The target is ParE, the toxin of a type II parDE toxin-antitoxin system from Alphaproteobacteria.

Target sequence: MAKLIVSPQAELDTATIVAMLTDTAGTSVAERYRRDFEELFERFTKFPTSGSPRRSLSRYARIGVVAPYVVIYEHRGETVRIVRVLDGRRNITRKLVRE

The site is mostly helical, running from Leu12 to Tyr33. Beside this surface lie strand residues Tyr69 and Asp87 and loop residues including Pro68, Arg89 and Arg90.

The binder is an antibody Fv, numbered sequentially along each chain.

Starting design: VH: EVQLQQSGPELVKPGASVKMSCKASGYTFTYYVMHWVKQKPGQGLEWIGFINPLYDFIKYNEKFKGKATLTSDKSSSTAYMELSSLTSKDSAVYYCARQDPGQPALDYWGQGTTLTVSS VL: DVLMTQTPLSLPVSLGDQASISCRSSQSLQYSKGLNLLEWYLQKPGQSPKLLIYKASYRYSGVPDRFSGSGSGTDFTLKISRVEAEDLGVYYCFQSLKSPKTFGGGTKLEIK

Structure prediction before any mutation:
Amino acid sequence: MAKLIVSPQAELDTATIVAMLTDTAGTSVAERYRRDFEELFERFTKFPTSGSPRRSLSRYARIGVVAPYVVIYEHRGETVRIVRVLDGRRNITRKLVRE
Amino acid sequence: EVQLQQSGPELVKPGASVKMSCKASGYTFTYYVMHWVKQKPGQGLEWIGFINPLYDFIKYNEKFKGKATLTSDKSSSTAYMELSSLTSKDSAVYYCARQDPGQPALDYWGQGTTLTVSS
Amino acid sequence: DVLMTQTPLSLPVSLGDQASISCRSSQSLQYSKGLNLLEWYLQKPGQSPKLLIYKASYRYSGVPDRFSGSGSGTDFTLKISRVEAEDLGVYYCFQSLKSPKTFGGGTKLEIK
């Protein structure tokens, strides 16, 4: 199993999403998404190459989905690093990822 | 391009009700939350509530419960606010404003609907 | 309700001046580490409000970099490094953490 690292930006992304969903859709919906993100991150530790490559973002970038959100991660060696969690309905560019 | 087009000005008598609209275009209506905000002439802004059309989830400022009713029509991408039992205190400009579901931000606002309640 | 207190109420400036607007909340606006649910809006005369800053310090797309937001918890500041004519109007802070969501009373940025 790969080592999981969640970047500070991805932690903030996830916290923001959960806060907004708690407020705008209720705690049940928000908790489902939080659990789905955690399960997806854990799946990447078991299957690090399961996400689709997205080389336009970086050499090692891969994506997974918790619709409508896109989880951007990098797999290098024995490490999976969650880089960002972004709304997939946005135009996801290198600039947006690096913010 | 995102637009929120609000219905035209209303002049009504005390005791009546009014239903104003906010028609959204340029985005998928059910993916965003719609807020309503009141502004009395020469005064600040007051939050009324929101509707999330995806989940049919509504929150009201307690001050406006019983005064305001928020609904939406997904097929026409339109949010509505009905104000009942109108008094002169309800005379204001009313804005609709869109919230990105992943960000705490009202990123697009309608042009406002002016309501005048005169005796 | 969370009380949002803005100071000053009126801020006369000359074009090119630096401006600083304070917003204080009666309760912490921190949802989690690094996340403060505080926004800034500008309303120009005859217009609807426009988003400037969200999450206390993030500039909305298209907002000039002369605008910056800072602060956490209960104390927040909006700074304009060099005021231009298009910046004139009323600035509102807004908290979205607690129900009911509440605006500050506004700060009018105007020419001396």

All structures and binding effects described here are computed predictions, not measurements. Each candidate is made from, and compared with, the best design so far, called the parent. Antibody residues are labelled heavy-chain or light-chain; the rest belong to the toxin.

What happens with isoleucine in place of heavy-chain Gln99, in CDR-H3?

Result: The candidate ranks worse. Glutamine grazes the toxin's Met20 and Thr24, while isoleucine rests against Met20 alone. This closer hydrophobic contact does not explain the loss; a branched, nonpolar side chain may fit the loop's base poorly.

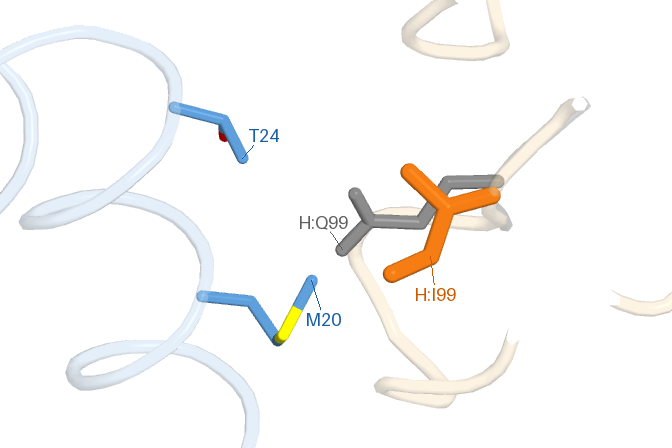
Isoleucine in place of heavy-chain Gln99 near toxin Met20 and Thr24, with the old side chain gray, the new one orange and target residues blue. These views use one predicted model apiece and draw its polar contacts as dashes; some don't hold up in repeat predictions, and the text doesn't count them.

What about methionine in place of light-chain Tyr31 and lysine in place of light-chain Leu35, both in CDR-L1?

Result: The pair is predicted to be tolerated, and the parent stays. Methionine meets the toxin's Thr16, whereas tyrosine covers Ala19. Leucine lies across Leu12, Ala15 and Thr16, but lysine only brushes Leu12. Heavy-chain Phe50 also loses Asp23. The contacts do not show why this thinner packing goes unpenalized.

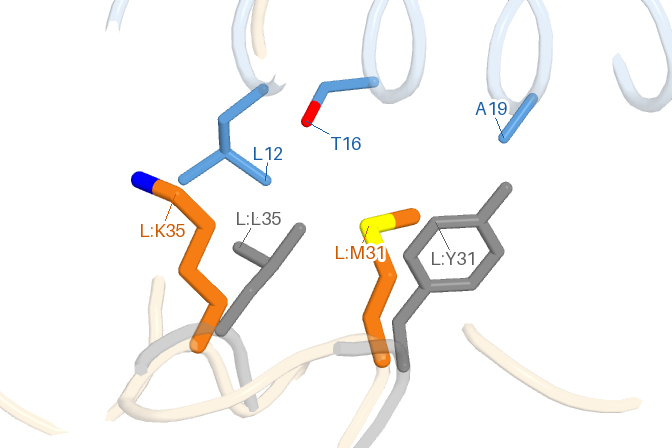
Methionine in place of light-chain Tyr31 and lysine in place of light-chain Leu35 near toxin Leu12, Thr16 and Ala19, with the old binder laid onto the new pose.

How does lysine in place of heavy-chain Pro101, in CDR-H3, fare?

Result: It ranks level with the parent and is not kept. Proline skims the toxin's Met20, Tyr69, Asp87 and Arg89. Lysine reaches farther, lying against Pro68, Asp87 and Arg89, but repulsion from the positive Arg89 may cancel the benefit.

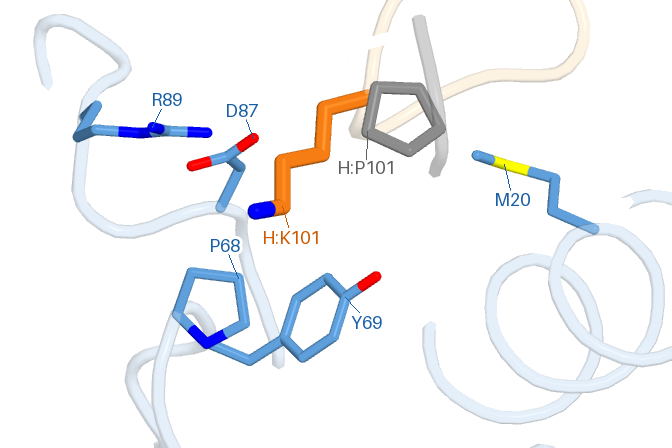
Lysine in place of heavy-chain Pro101, with toxin Met20, Pro68, Tyr69, Asp87 and Arg89.

What follows from tryptophan in place of heavy-chain Phe50 and phenylalanine in place of heavy-chain Tyr55, in CDR-H2?

Result: The modelled interface deteriorates sharply. Tryptophan keeps the toxin's Thr24 but loses Asp23, and phenylalanine fails to hold tyrosine's contacts with Ala25 and Val29. Heavy-chain Phe57 slips off Thr24 and Gly26, and heavy-chain Lys59 loses its hydrogen bond to the Asp23 backbone. The added bulk or the missing hydroxyl may displace the loop.

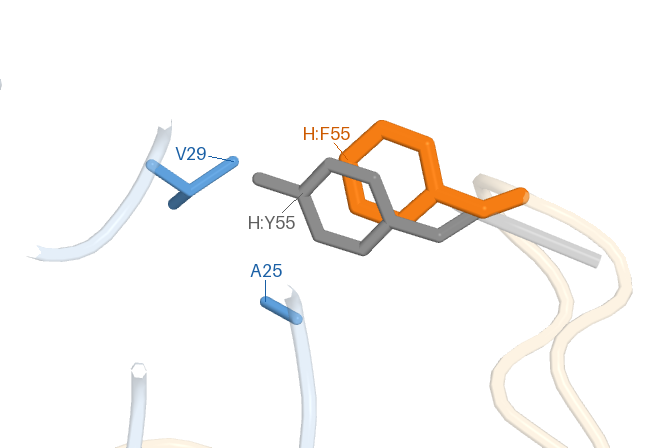
Phenylalanine in place of heavy-chain Tyr55 near toxin Ala25 and Val29, with the old binder laid onto the new pose.

What about tryptophan in place of heavy-chain Tyr55, with leucine in place of light-chain Lys33 in CDR-L1?

Result: The ranking is essentially unchanged, so the parent stays. Tryptophan covers the toxin's Ala25 and Val29 as tyrosine does, suggesting room for a larger ring. Leucine lightly meets Leu12, where lysine has no lasting contact. Heavy-chain Pro101 gains a backbone hydrogen bond to Thr24, while light-chain Leu35 loses Ala15.

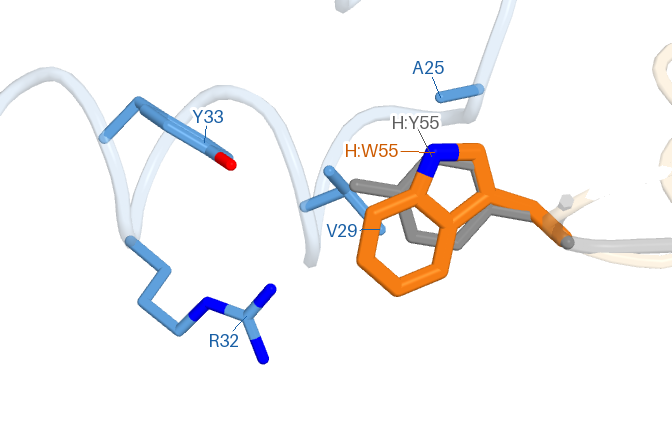
Tryptophan in place of heavy-chain Tyr55, with toxin Ala25, Val29, Arg32 and Tyr33.

What if the heavy chain takes phenylalanine in place of Tyr31 in CDR-H1, plus proline in place of Phe50, leucine in place of Asn52 and phenylalanine in place of Tyr55 in CDR-H2?

Result: The predicted loss is large, and the complex cannot be modelled reliably. In the parent, these residues meet the toxin's Arg89, Asp23, Thr24, Ala25 and Val29. Leucine cannot make asparagine's side-chain hydrogen bond to the Thr24 backbone, and proline removes an aromatic face, but no single edit can be blamed.

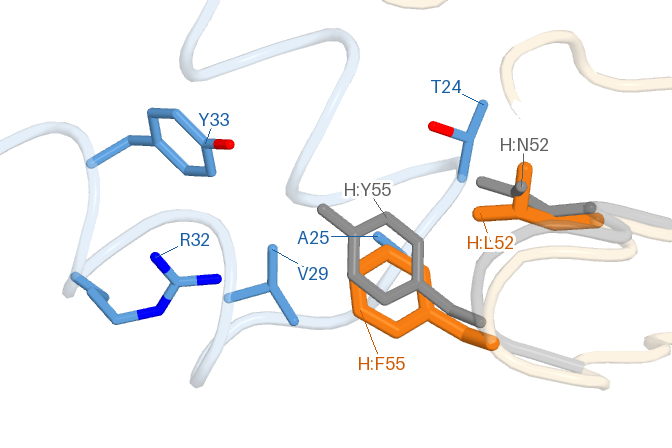
Phenylalanine in place of heavy-chain Tyr55 and leucine in place of heavy-chain Asn52, laid onto the parent's pose near toxin Thr24, Ala25, Val29, Arg32 and Tyr33.

How does arginine in place of heavy-chain Pro101 fare alongside asparagine in place of light-chain Gly34, in CDR-L1?

Result: The pair is computed to be favorable, and the candidate becomes the parent. Arginine trades proline's faint contacts for a position near the like-charged toxin Arg89, and asparagine, like glycine, only grazes Leu12. These contacts do not account for the gain.

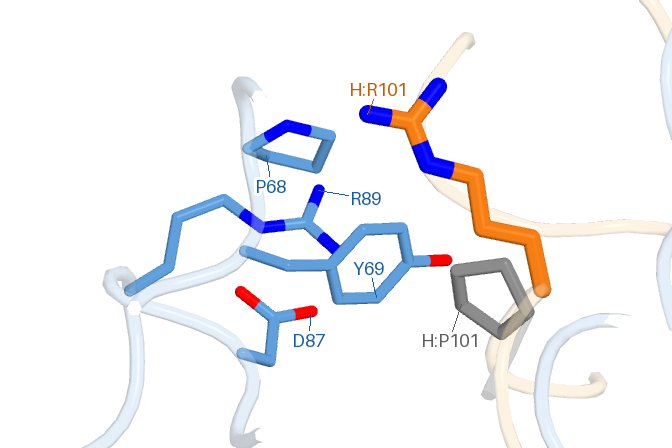
Arginine in place of heavy-chain Pro101, with toxin Pro68, Tyr69, Asp87 and Arg89.

What does alanine in place of heavy-chain Gly102, in CDR-H3, do?

Result: It brings a predicted gain and is carried forward. Alanine keeps glycine's light contacts with the toxin's Thr16, Ile17, Met20 and Tyr69 and adds one with Asp87. Next door, heavy-chain Arg101 now settles against Asp87 in a salt bridge, and its backbone hydrogen-bonds to Tyr69. Alanine is less flexible than glycine and may steady the loop in this shape. That apparently outweighs heavy-chain Tyr31 losing Arg89 and light-chain Leu37 losing Met20.

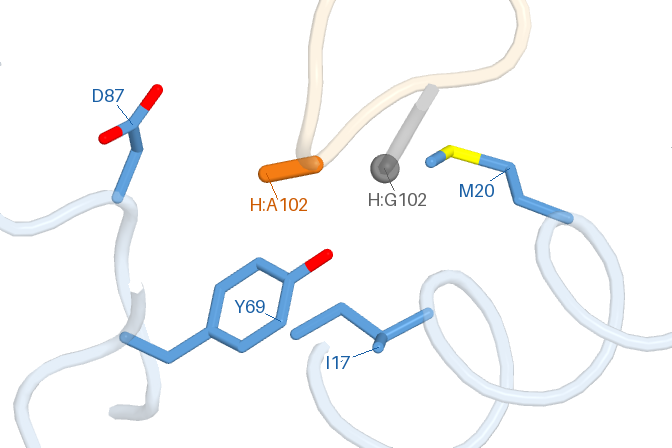
Alanine in place of heavy-chain Gly102, with toxin Ile17, Met20, Tyr69 and Asp87.

What about threonine in place of light-chain Ser96, in CDR-L3?

Result: The edit is predicted to be neutral and is not kept. Neither residue consistently reaches the toxin, so the extra methyl group has nothing there to cover.

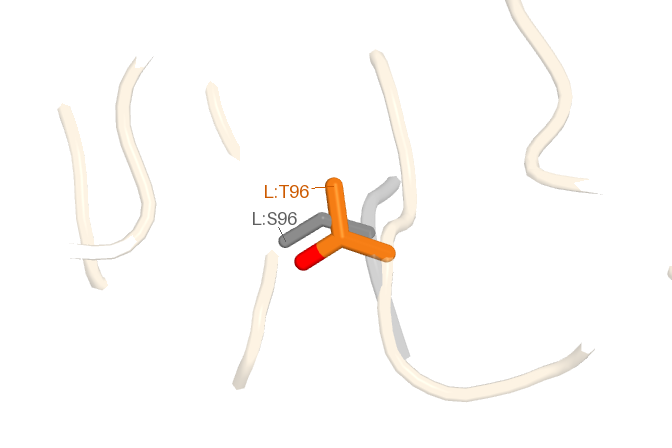
Threonine in place of light-chain Ser96, with no target residue close enough to draw.

And threonine in place of light-chain Ser96 together with glutamine in place of light-chain Lys98, in the same loop?

Result: The candidate ranks about the same, leaving the parent in place. Neither position engages the toxin before or after, which probably explains why removing a charge matters so little.

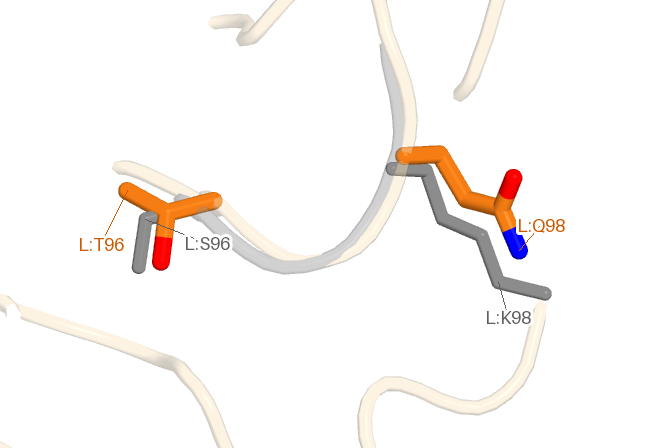
Threonine in place of light-chain Ser96 and glutamine in place of light-chain Lys98, with no target residue close enough to draw.

What happens when all three heavy-chain loops change, with aspartate in place of Tyr31, leucine in place of Pro53, isoleucine in place of Phe57 and threonine in place of Gln103?

Result: The modelled interface improves, and all four edits enter the parent. Aspartate forms a salt bridge with the toxin's Arg89, which tyrosine no longer holds. Threonine sits against Thr16, where glutamine only skims Thr16 and Met20. Isoleucine keeps Ala25 but gives up Thr24 and Gly26, and heavy-chain position 53 stays out of contact. Heavy-chain Phe50 loses Asp23, and heavy-chain Pro104 loosens from Met20. The new charge pair plausibly helps, though its share is not isolated.

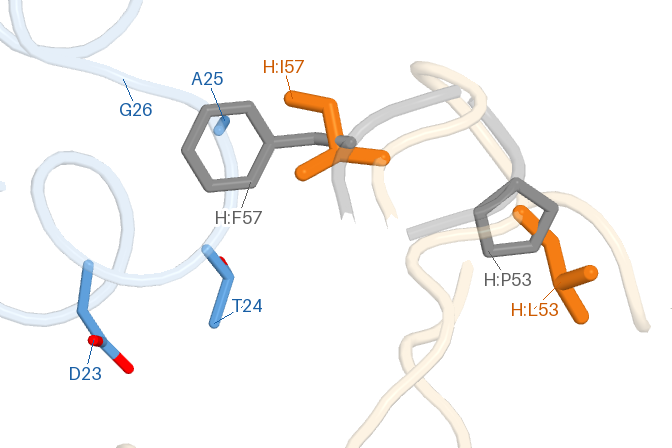
Isoleucine in place of heavy-chain Phe57 and leucine in place of heavy-chain Pro53, with toxin Asp23, Thr24, Ala25 and Gly26.

What about methionine in place of heavy-chain Arg101?

Result: This edit is predicted to be severely damaging. Methionine keeps the backbone hydrogen bond to the toxin's Tyr69 but moves to Met20, abandoning Pro68, Asp87 and Arg89. Heavy-chain Thr103 also loses Thr16. The Asp87 salt bridge and its surrounding packing seem worth more than relief from repulsion by Arg89.

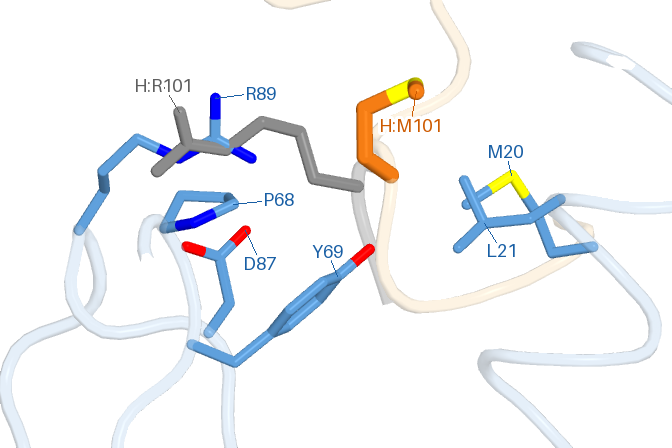
Methionine in place of heavy-chain Arg101, with toxin Met20, Leu21, Pro68, Tyr69, Asp87 and Arg89.

How does serine in place of light-chain Asn34 fare?

Result: It is predicted to be tolerated but is not adopted. Both small polar residues merely brush the toxin's Leu12, so the asparagine side chain appears to contribute little of its own.

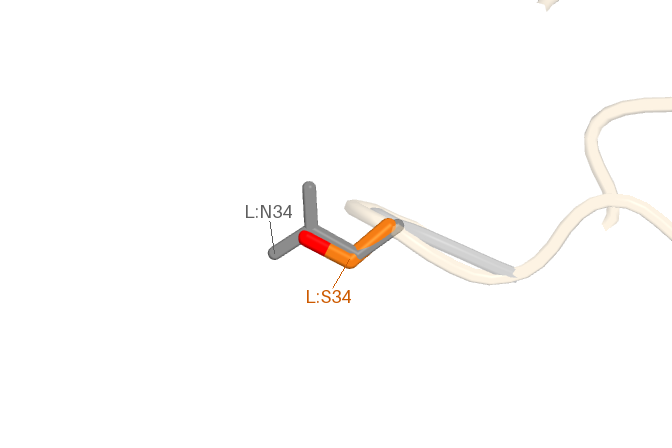
Serine in place of light-chain Asn34, with no target residue close enough to draw.

What follows from aspartate in place of heavy-chain Asn52 and methionine in place of light-chain Leu35?

Result: The candidate ranks far worse, with no dependable model of the complex. Aspartate lacks the amide donor that probably lets asparagine bond to the toxin's Thr24 backbone. Methionine alters the side chain covering Leu12, Ala15 and Thr16. Since lysine there was tolerated in an earlier pair, aspartate is the likelier cause, though this is uncertain.

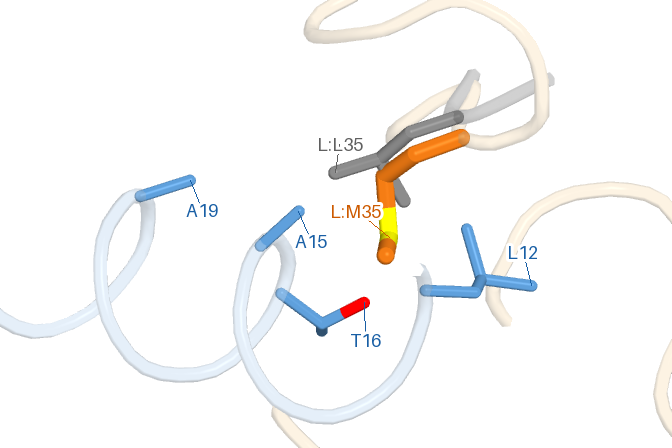
Methionine in place of light-chain Leu35, laid onto the parent's pose near toxin Leu12, Ala15, Thr16 and Ala19.

What if the heavy chain takes serine in place of Val33 in CDR-H1, plus tyrosine in place of Asp100, valine in place of Ala102 and aspartate in place of Thr103 in CDR-H3?

Result: The set is computed to be strongly unfavorable. Some contacts look attractive: tyrosine replaces a like-charge encounter with the toxin's Asp87 by a hydrogen bond, valine presses on Ile17 and Tyr69, and heavy-chain Pro104 and light-chain Leu37 regain Met20. However, serine loosens from Thr24 and aspartate leaves Thr16. Heavy-chain Asn52 loses its bond to Thr24, and heavy-chain Arg101 loses Pro68 and its bond to Tyr69. The new packing seems to displace more valuable interactions.

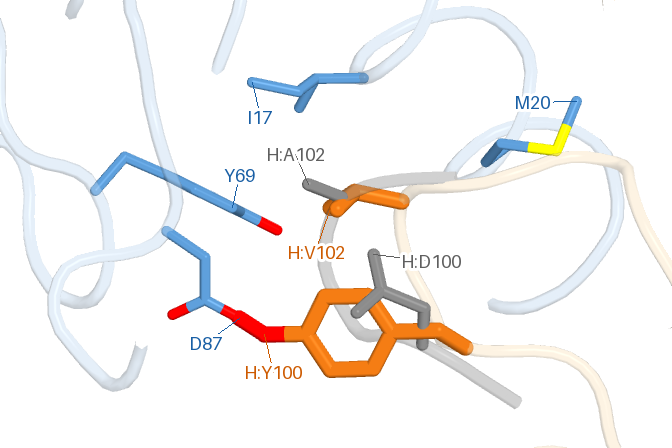
Valine in place of heavy-chain Ala102 and tyrosine in place of heavy-chain Asp100, with toxin Ile17, Met20, Tyr69 and Asp87.

What about glutamate in place of heavy-chain Pro104 in CDR-H3, with glutamine in place of light-chain Lys55 in CDR-L2?

Result: A large predicted loss follows. Glutamate lies closer than proline to the toxin's Thr16 and Met20 and hydrogen-bonds to the Met20 backbone, while glutamine turns lysine's packing with Thr16 into a hydrogen bond. Heavy-chain Asp31 and Ala102 gain packing with Arg89 and Arg90, respectively, and heavy-chain Asp100 moves away from Asp87. Yet heavy-chain Arg101 loses its Tyr69 bond and heavy-chain Thr103 loses Thr16. Removing the rigid proline may reshape CDR-H3, although the edits are not tested separately.

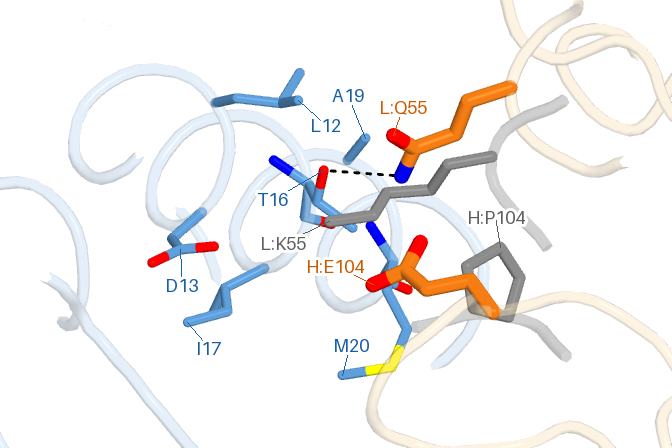
Glutamate in place of heavy-chain Pro104 and glutamine in place of light-chain Lys55, with toxin Leu12, Asp13, Thr16, Ile17, Ala19 and Met20.

The best design ranks far better than the start, and its interface is predicted with confidence. It carries heavy-chain Asp31, Leu53, Ile57, Arg101, Ala102 and Thr103, plus light-chain Asn34.

Final design: VH: EVQLQQSGPELVKPGASVKMSCKASGYTFTDYVMHWVKQKPGQGLEWIGFINLLYDIIKYNEKFKGKATLTSDKSSSTAYMELSSLTSKDSAVYYCARQDRATPALDYWGQGTTLTVSS VL: DVLMTQTPLSLPVSLGDQASISCRSSQSLQYSKNLNLLEWYLQKPGQSPKLLIYKASYRYSGVPDRFSGSGSGTDFTLKISRVEAEDLGVYYCFQSLKSPKTFGGGTKLEIK

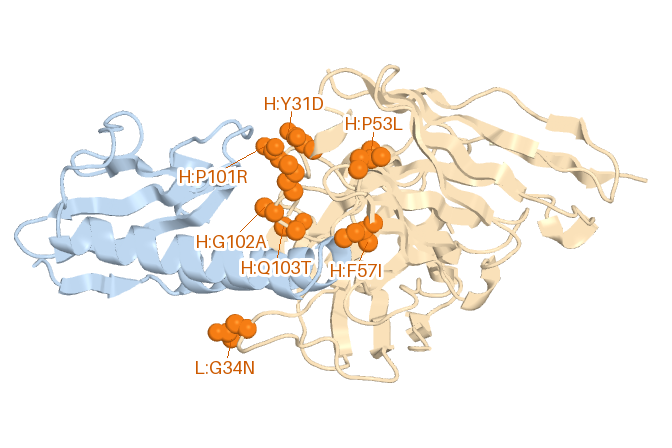
The whole final complex, with the target pale blue, the binder pale orange and side chains that differ from the start as orange spheres.

Against this toxin, the predictions favor complementary charges at the strand and loop patch. Heavy-chain Arg101 pairs with the toxin's Asp87 and bonds through its backbone to Tyr69, apparently supported by a small alanine at heavy-chain 102. An acidic heavy-chain residue 31 meets Arg89, which heavy-chain Thr28 also hydrogen-bonds.

Around the toxin's Asp23 to Val29, they favor a hydrogen-bonding amide at heavy-chain 52, nonpolar packing from heavy-chain Val33 and Phe50, and tyrosine or tryptophan at heavy-chain 55. Heavy-chain Lys59 and light-chain Lys101 supply positive partners for Asp23. Along Leu12 to Ala19, light-chain Tyr31, Leu35, Lys55 and Tyr58 and heavy-chain Thr103 provide packing, with some latitude in CDR-L1.

The predictions disfavor methionine at heavy-chain 101, isoleucine at heavy-chain 99, and combinations that replace heavy-chain Phe50, Asn52 or Pro104. Added contacts bring no predicted benefit here when they come at the cost of the hydrogen bonds to the toxin's Thr24 or Tyr69.